Side-chain replacements in a minibinder against a Cajanus cajan Pol polyprotein

The target was the retrovirus-related Pol polyprotein from transposon TNT 1-94 of Cajanus cajan, possibly a single domain of it: MKAHLKPLLLTLMIKGHKVNKVLVNGGVVINILPRTMLKRFGKILVDLKPHNILISDYAGKSSQPEGMILLDVEKGTVKRTTMFIVTPSKANFNVLLGREWIHGVGAVSSNVHQKIFFCNDDEGLEVLDADQKEYEVGMYFADQ

The starting design was a minibinder of 69 residues: PESLREQGLRVARRALRPAEEAGDVDAIAVAYFLQYLAEQLDLEEDEDERRLKKRFIRAMKRWLEERLQ

The predicted pose of the binder on its target:
Amino acid sequence: MKAHLKPLLLTLMIKGHKVNKVLVNGGVVINILPRTMLKRFGKILVDLKPHNILISDYAGKSSQPEGMILLDVEKGTVKRTTMFIVTPSKANFNVLLGREWIHGVGAVSSNVHQKIFFCNDDEGLEVLDADQKEYEVGMYFADQ
Amino acid sequence: PESLREQGLRVARRALRPAEEAGDVDAIAVAYFLQYLAEQLDLEEDEDERRLKKRFIRAMKRWLEERLQ
């Protein structure tokens, strides 16, 4: 029952900018950057590298991405240069971080507990909270 | 000798009640997830996924042991 699970949303740093509504979704392989976010990082379409992989949206419709870009992503003590597939998206999220990022930084997440965990090089554990109040309250009113 | 799976389960089970009684939301979350990872370890056939699970089991076990002293 998907209706019981809250999305796991983070605020983190991308290319030195604070970005909210970052959706962490282990059900998706790739990381997605909506085209509208490019200008926030001072980027335009010609900056993208070609990427010849079809992607499927939530409804199962395939589309051709506009390209690929690498951006530095930082949360807590973890920093990783991360590949994003840029899409002409109509998303209600600013960024989607899929399994490529999740496994790349060595993270696990819990939608039930609204937390993300990082395991560092010395098997230390970083325990971080997901964003809750600023967006979950508004979203729940809209979804009633 | 006690396997990593057994170590993880033992620590998670011992940690849960004290964490709940203290209202320690982080420890509760870590204990439940440690139990889940330990239960799934022997079922995971992908070597990279097994390695990741082992890393988290060791990290969560140590974290709980230090937090609940």

The site was mostly β-strand, with target Val108, Phe117, Leu125 and Val127 forming a hydrophobic surface. Around it lay target His103 in a helix, His113 in a loop, and the charged Lys115, Glu123 and Asp129. The binder covered this surface with its second helix (Asp26, Ala29, Val30, Tyr32 and Phe33) and its third (Arg55, Phe56, Arg58, Ala59, Met60, Arg62 and Trp63).

All structures and effects described here came from computation, and none was measured in an experiment. Each replacement was made in the binder, and each mutant was compared with the template, meaning the best design up to that point.

1. With p.Phe56Val, predicted affinity decreased sharply. Phe56, on the third helix, had lain against target Gly106, Ala107, Val108, Phe117, Phe118, Cys119 and Leu125, whereas the mutant could not be placed reliably on the target. Valine is also hydrophobic, but probably far too short to fill the space of the ring.

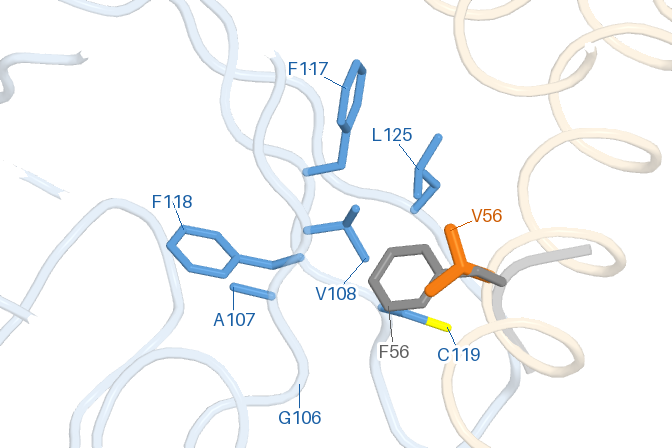
The p.Phe56Val replacement is shown among target Val108, Phe117, Cys119 and Leu125, with the old side chain gray, the new one orange and target residues blue. Throughout, dashed lines are the polar contacts of just the one model drawn; the text follows the consensus of the predictions, so the two can differ.

2. The mutant carrying p.Asp26Leu and p.Arg55Val was expected to be a much weaker binder. Asp26, on the second helix, had formed a salt bridge with target Lys115 and touched Val127, although it sat near the like charge of Asp129. Arg55, on the third, had donated a hydrogen bond to the backbone of target Cys119. Neither aliphatic substitute could make these polar interactions, and no dependable complex emerged to show which loss mattered more.

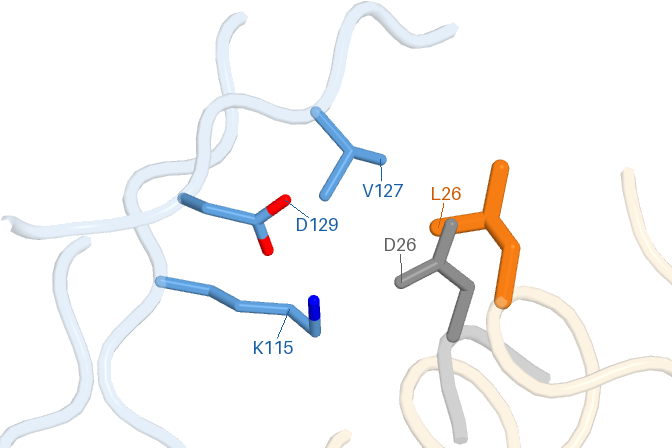
Here p.Asp26Leu is drawn with target Lys115, Val127 and Asp129.

3. Combining p.Asp26Ile with p.Trp63Lys was predicted to be very harmful, and the binder's position became uncertain. The bridge to target Lys115 was again impossible, while a flexible, charged chain replaced the third-helix indole that had covered target Leu125 and Val127. Either change could have been responsible. Removing the possible repulsion from target Asp129 was not enough to rescue this pair or the previous one.

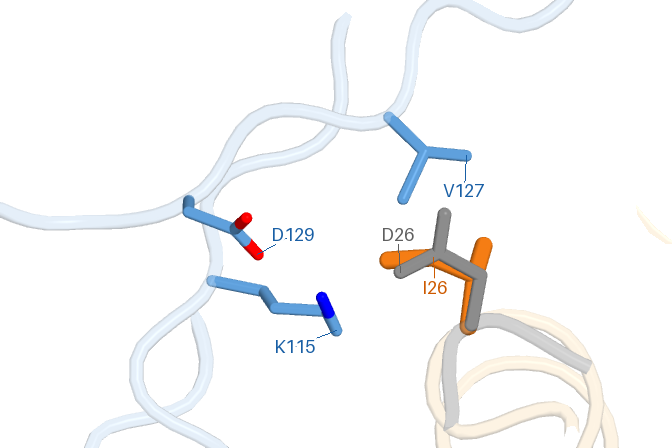
Target Lys115, Val127 and Asp129 surround p.Asp26Ile, with the mutant laid onto the template's pose.

4. On its own, p.Val30Tyr was expected to reduce affinity greatly. Val30 had sat on the second helix against target Phe117 and Leu125, and the mutant found no convincing way to dock. A phenol ring was probably too bulky for a place where the helix came close to the sheet.

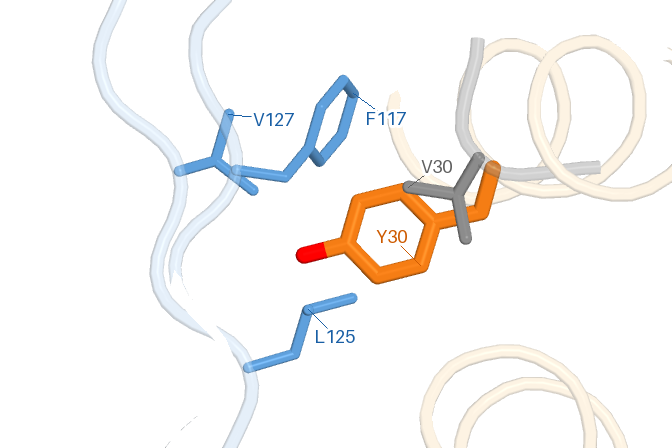
The p.Val30Tyr replacement appears beside target Phe117, Leu125 and Val127.

5. The modelled interaction got weaker with p.Glu49Phe and p.Ala59Gln, both on the third helix. Glu49 had only grazed target His103, whereas Ala59 had rested directly on Glu123 and Leu125. Crowding by the longer glutamine was a plausible cause, but the mutant's placement was unreliable and the phenylalanine could not be excluded.

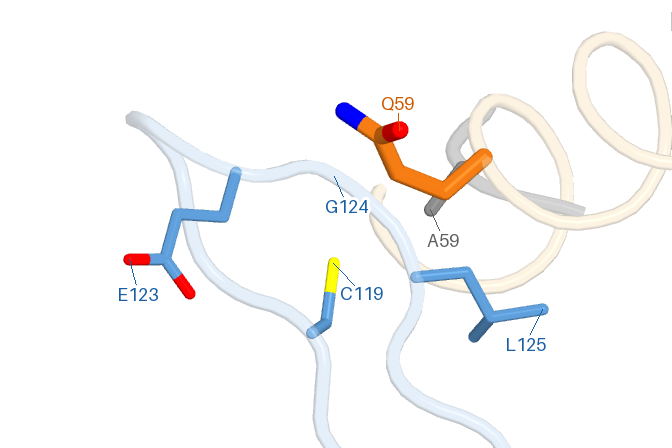
This view shows p.Ala59Gln with target Cys119, Glu123, Gly124 and Leu125.

6. For p.Phe33Tyr together with p.Met60Asp, predicted affinity fell steeply, and no trustworthy arrangement was found. Phe33, on the second helix, had met target Val108 and Phe117, and Met60, on the third, had met Phe117 and Leu125. Both replacements brought polar groups to this greasy surface. Burying a carboxylate is usually the costlier change, though the two were not separated.

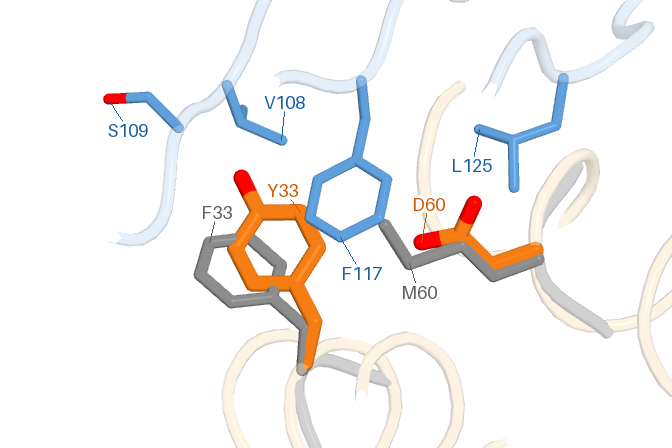
Both p.Phe33Tyr and p.Met60Asp are shown near target Val108, Phe117 and Leu125, with the mutant laid onto the template's pose.

7. Introducing p.Arg55Ser and p.Arg58Leu gave what was expected to be a weaker binder, with an ill-defined binding mode. On the third helix, Arg55 had reached the backbone of target Cys119, and Arg58 had lain along Glu123 and formed a salt bridge with it. Serine is short and leucine uncharged, so the pair probably gave up both polar links on this acidic rim.

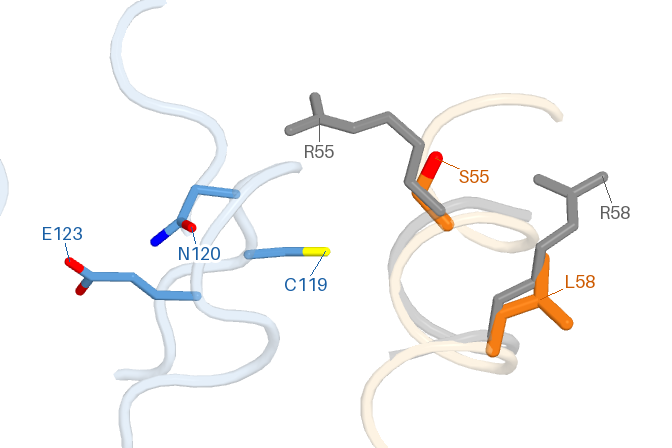
The pair p.Arg55Ser and p.Arg58Leu is drawn with target Cys119, Asn120 and Glu123.

8. The replacements p.Val25Ser and p.Met60Trp were predicted to be severely harmful. Val25, on the second helix, had only brushed target Lys115, while Met60 had fitted against Phe117 and Leu125. No reliable complex was obtained. The rigid indole may have been too large where methionine could bend to fit, although the serine may also have contributed.

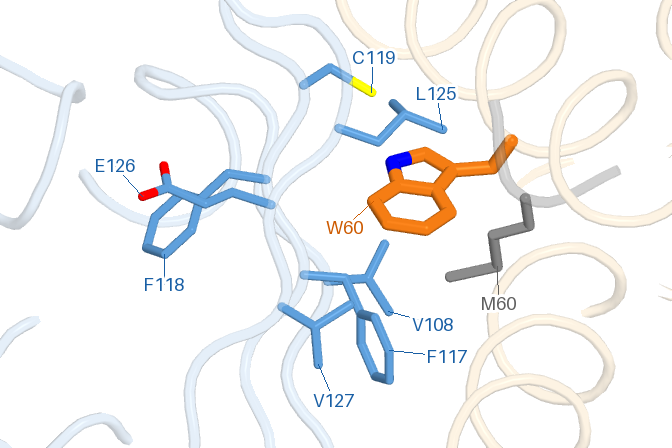
Target Val108, Phe117, Leu125 and Val127 are among the residues shown around p.Met60Trp.

9. With p.Val25Phe and p.Val30Phe, the modelled interaction got much weaker and the docking was again uncertain. The valines had touched target Lys115 lightly and Phe117 and Leu125 closely, respectively. As with tyrosine, a ring at position 30 probably caused crowding, this time without any hydroxyl, but position 25 had changed too.

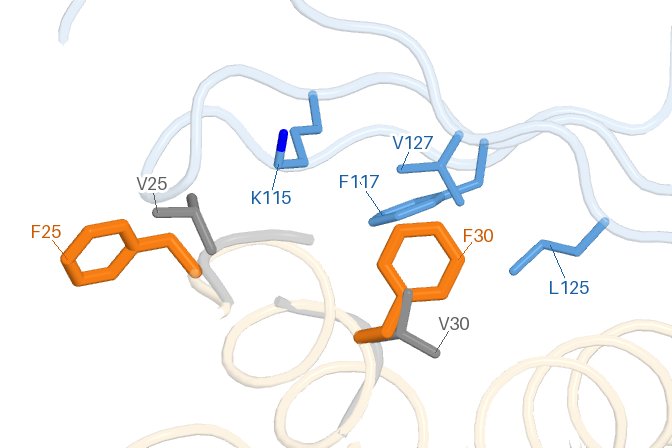
The replacements p.Val30Phe and p.Val25Phe appear with target Lys115, Phe117, Leu125 and Val127, the mutant laid onto the template's pose.

10. Together, p.Leu52His and p.Arg55Glu were expected to reduce affinity. Leu52, on the third helix, had skimmed target His103 and Gly106, and Arg55 had bonded to the Cys119 backbone. Glutamate cannot donate that hydrogen bond and would bring negative charge toward target Glu123. Without a credible model of the complex, the histidine's share remained unknown.

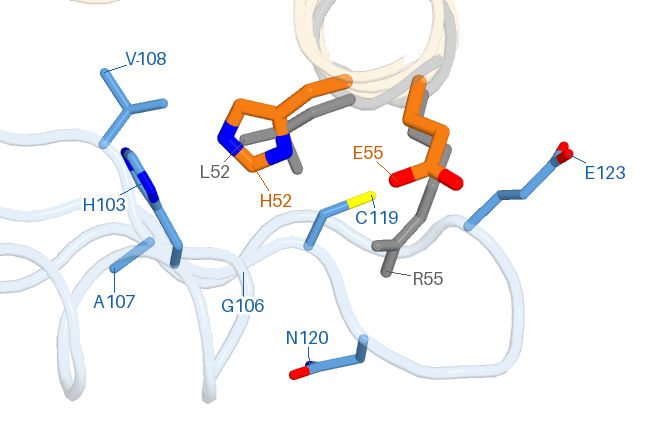
The view of p.Arg55Glu and p.Leu52His includes target His103, Gly106, Cys119, Asn120 and Glu123.

11. With p.Val25Pro, predicted affinity increased, and this mutant became the template. Proline made only the same glancing contact with target Lys115 as valine had. Elsewhere, binder Arg62 came to lie against target Glu123 as Arg58 stopped doing so, and Arg62 lost its hydrogen bond to the Asp122 backbone. These shifts did not explain the gain. Proline is often well suited to the first turn of a helix and may have steadied the start of the second one.

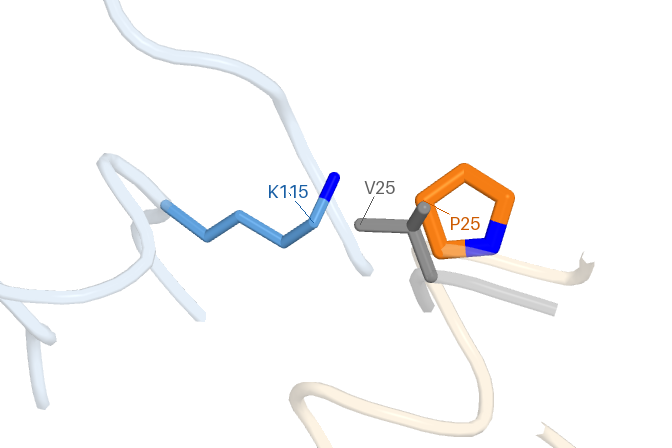
The p.Val25Pro replacement is shown next to target Lys115.

12. Made alone in the Pro25 template, p.Arg55Glu was predicted to be harmful. Here Arg55 had lain against target Cys119 and hydrogen-bonded to the backbones of Cys119 and Asn120. Glutamate kept only a faint touch on Cys119, and binder Arg62 lost its packing against target Glu123. This suggested a need for a long, positive hydrogen-bond donor, consistent with the earlier mutants containing valine, serine or glutamate here.

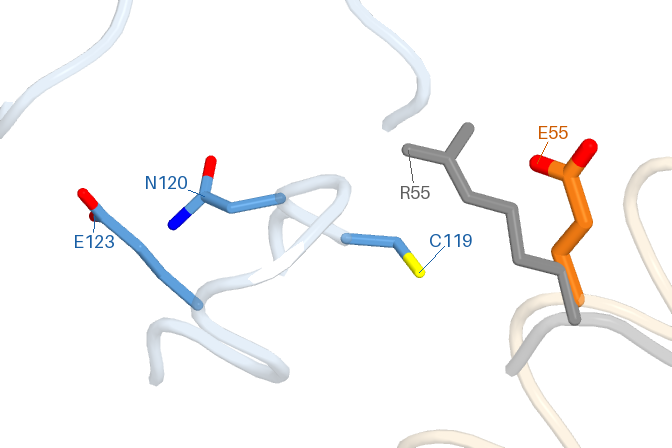
Here p.Arg55Glu is drawn with target Cys119, Asn120 and Glu123.

13. The p.Phe56Gln mutant was expected to be a weaker binder. Glutamine hydrogen-bonded to the backbone of target Ala107 and still touched Val108 and Cys119, but gave up the ring's contacts with Gly106, Phe117, Phe118 and Leu125. Binder Ala29, Leu52 and Arg58 picked up contacts with target Phe117, His103 and Glu123, respectively. Even so, as the valine mutant had suggested, broad hydrophobic coverage seemed hard to replace.

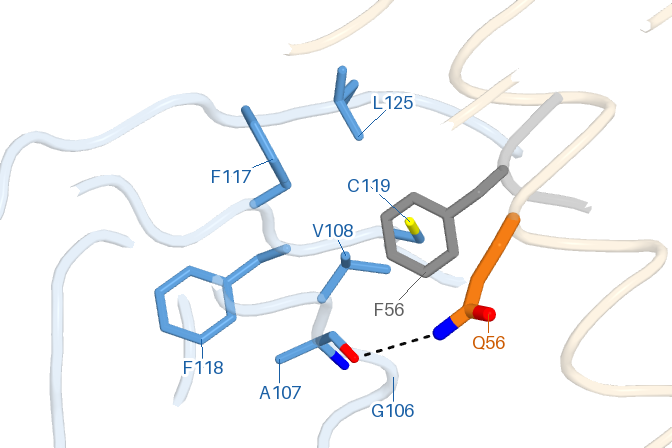
Target Ala107, Val108, Phe117, Cys119 and Leu125 are shown around p.Phe56Gln.

14. Predicted affinity decreased greatly with p.Val30Leu. Valine's fit against target Phe117 and Leu125 gave way to a complex that could not be modelled with confidence. Leucine is just as nonpolar and only one carbon larger, which pointed to a strict limit on size or shape.

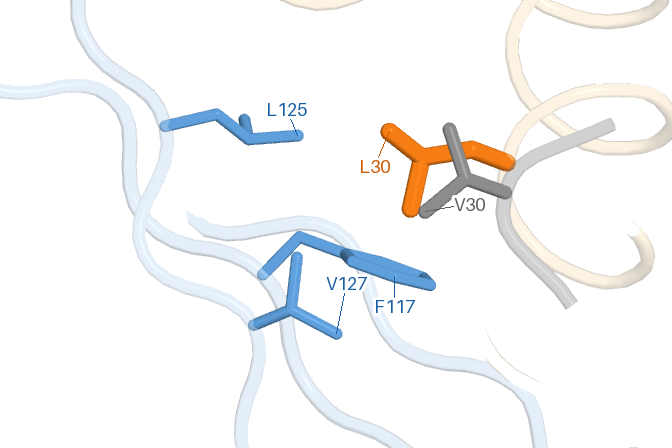
The p.Val30Leu replacement is drawn against target Phe117, Leu125 and Val127.

15. The p.Val30Trp replacement was predicted to be highly harmful, leaving no settled placement on the target. Every substitute tried at this position was larger than valine, so the simplest inference was a lack of room above target Phe117 and Leu125.

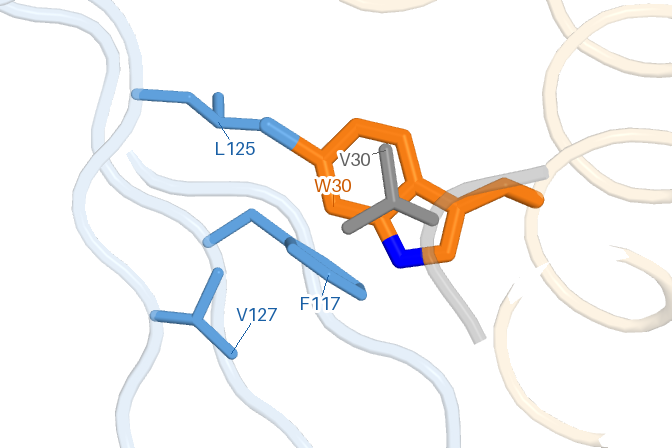
This close-up shows p.Val30Trp with target Phe117, Leu125 and Val127.

16. With p.Tyr32Phe, the modelled interaction stayed about the same, and the template was kept. Either ring, projecting from the second helix, rested on target His113, so the hydroxyl appeared dispensable. Binder Arg58 regained its packing against target Glu123 and Arg62 its bond to the Asp122 backbone, with no evident net benefit.

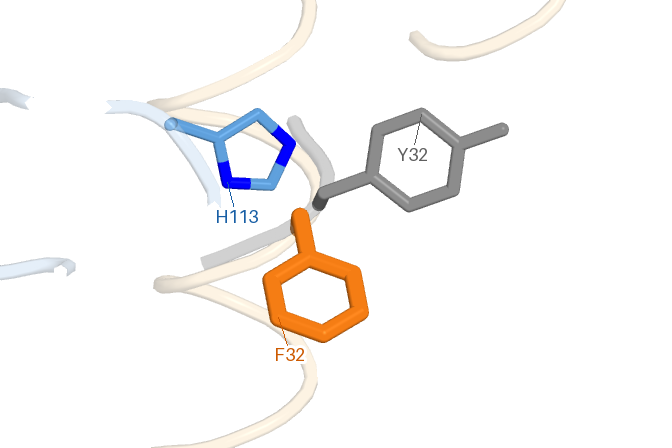
The p.Tyr32Phe replacement appears beside target His113.

17. The p.Leu52Ile replacement was predicted to be harmless but brought no gain, so it was not retained. Leucine had only grazed target Gly106 and Ala107, and isoleucine made no consistent contact. Binder Arg58 took over from Arg62 against target Glu123. An aliphatic side chain at position 52 apparently contributed little.

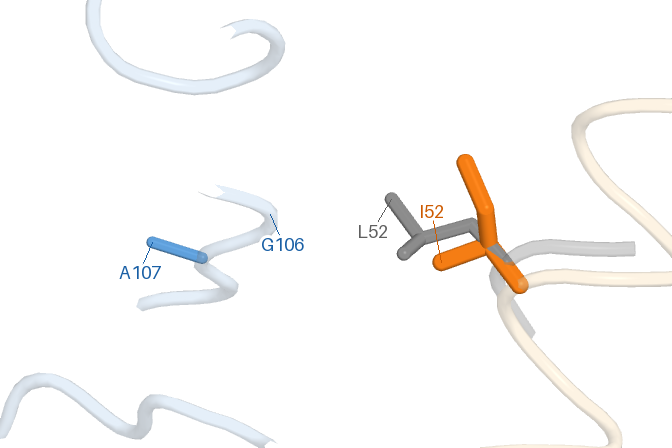
Target Gly106 and Ala107 are drawn with p.Leu52Ile.

18. The combination of p.Tyr32Glu and p.Leu52Arg was expected to enhance affinity greatly, and both were carried forward. Glu32 preserved the packing against target His113 and added a hydrogen bond to it. Where leucine had hardly reached the target, Arg52 lay along His103 and hydrogen-bonded to the Ala107 backbone. Binder Arg58 again displaced Arg62 against target Glu123. Both new side chains plausibly suited the polar rim better than their predecessors, but neither was tried alone, so the credit belonged to the pair.

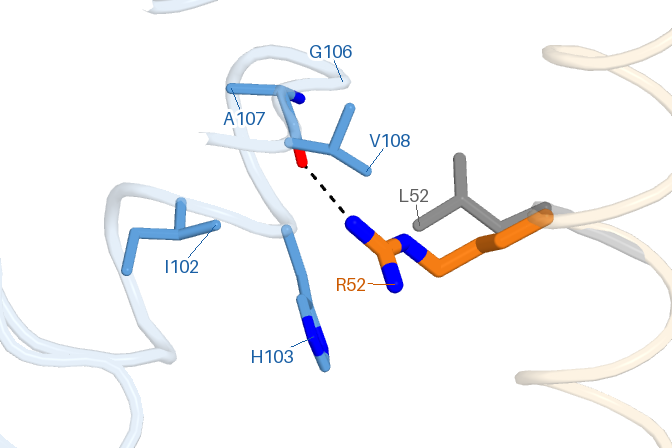
The p.Leu52Arg replacement is shown with target Ile102, His103, Gly106, Ala107 and Val108.

The best design overall carried p.Val25Pro, p.Tyr32Glu and p.Leu52Arg. It had a confidently modelled interface and was expected to be a much stronger binder than the starting design.

Its sequence was: PESLREQGLRVARRALRPAEEAGDPDAIAVAEFLQYLAEQLDLEEDEDERRRKKRFIRAMKRWLEERLQ

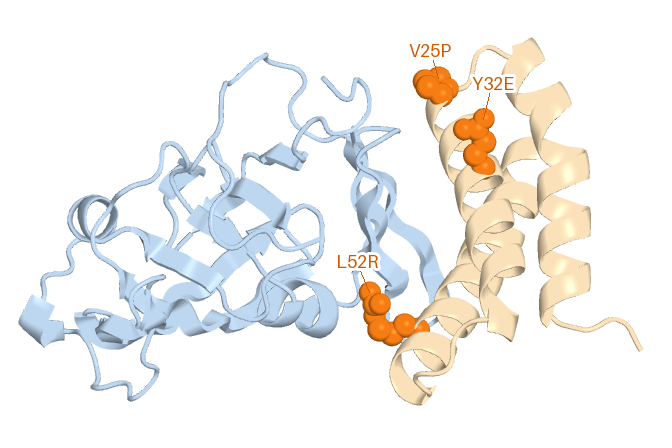
The whole final complex is shown with the target pale blue, the binder pale orange and the side chains that differ from the start as orange spheres.

The predictions favored a closely fitted hydrophobic center over target Val108, Phe117, Leu125 and Val127. That meant a broad aromatic ring at binder position 56, rather than a short or polar side chain, and nothing larger than valine at 30. Phe33, Ala59, Met60 and Trp63 completed this surface and seemed best left alone, although each was changed only alongside another residue.

Around the rim, the predictions favored polar side chains that could reach a specific partner. Arg55 bonded to the target backbone around Cys119 and Asn120, where glutamate was a poor substitute, and Glu32 and Arg52 together engaged target His113, His103 and Ala107. The salt bridges from Asp26 to target Lys115 and from Arg58 to target Glu123 also looked worth keeping, on less direct evidence, while proline was preferred at position 25 despite little contact. The changes to avoid were added bulk or polarity in the center and the loss of charged partners at its edge.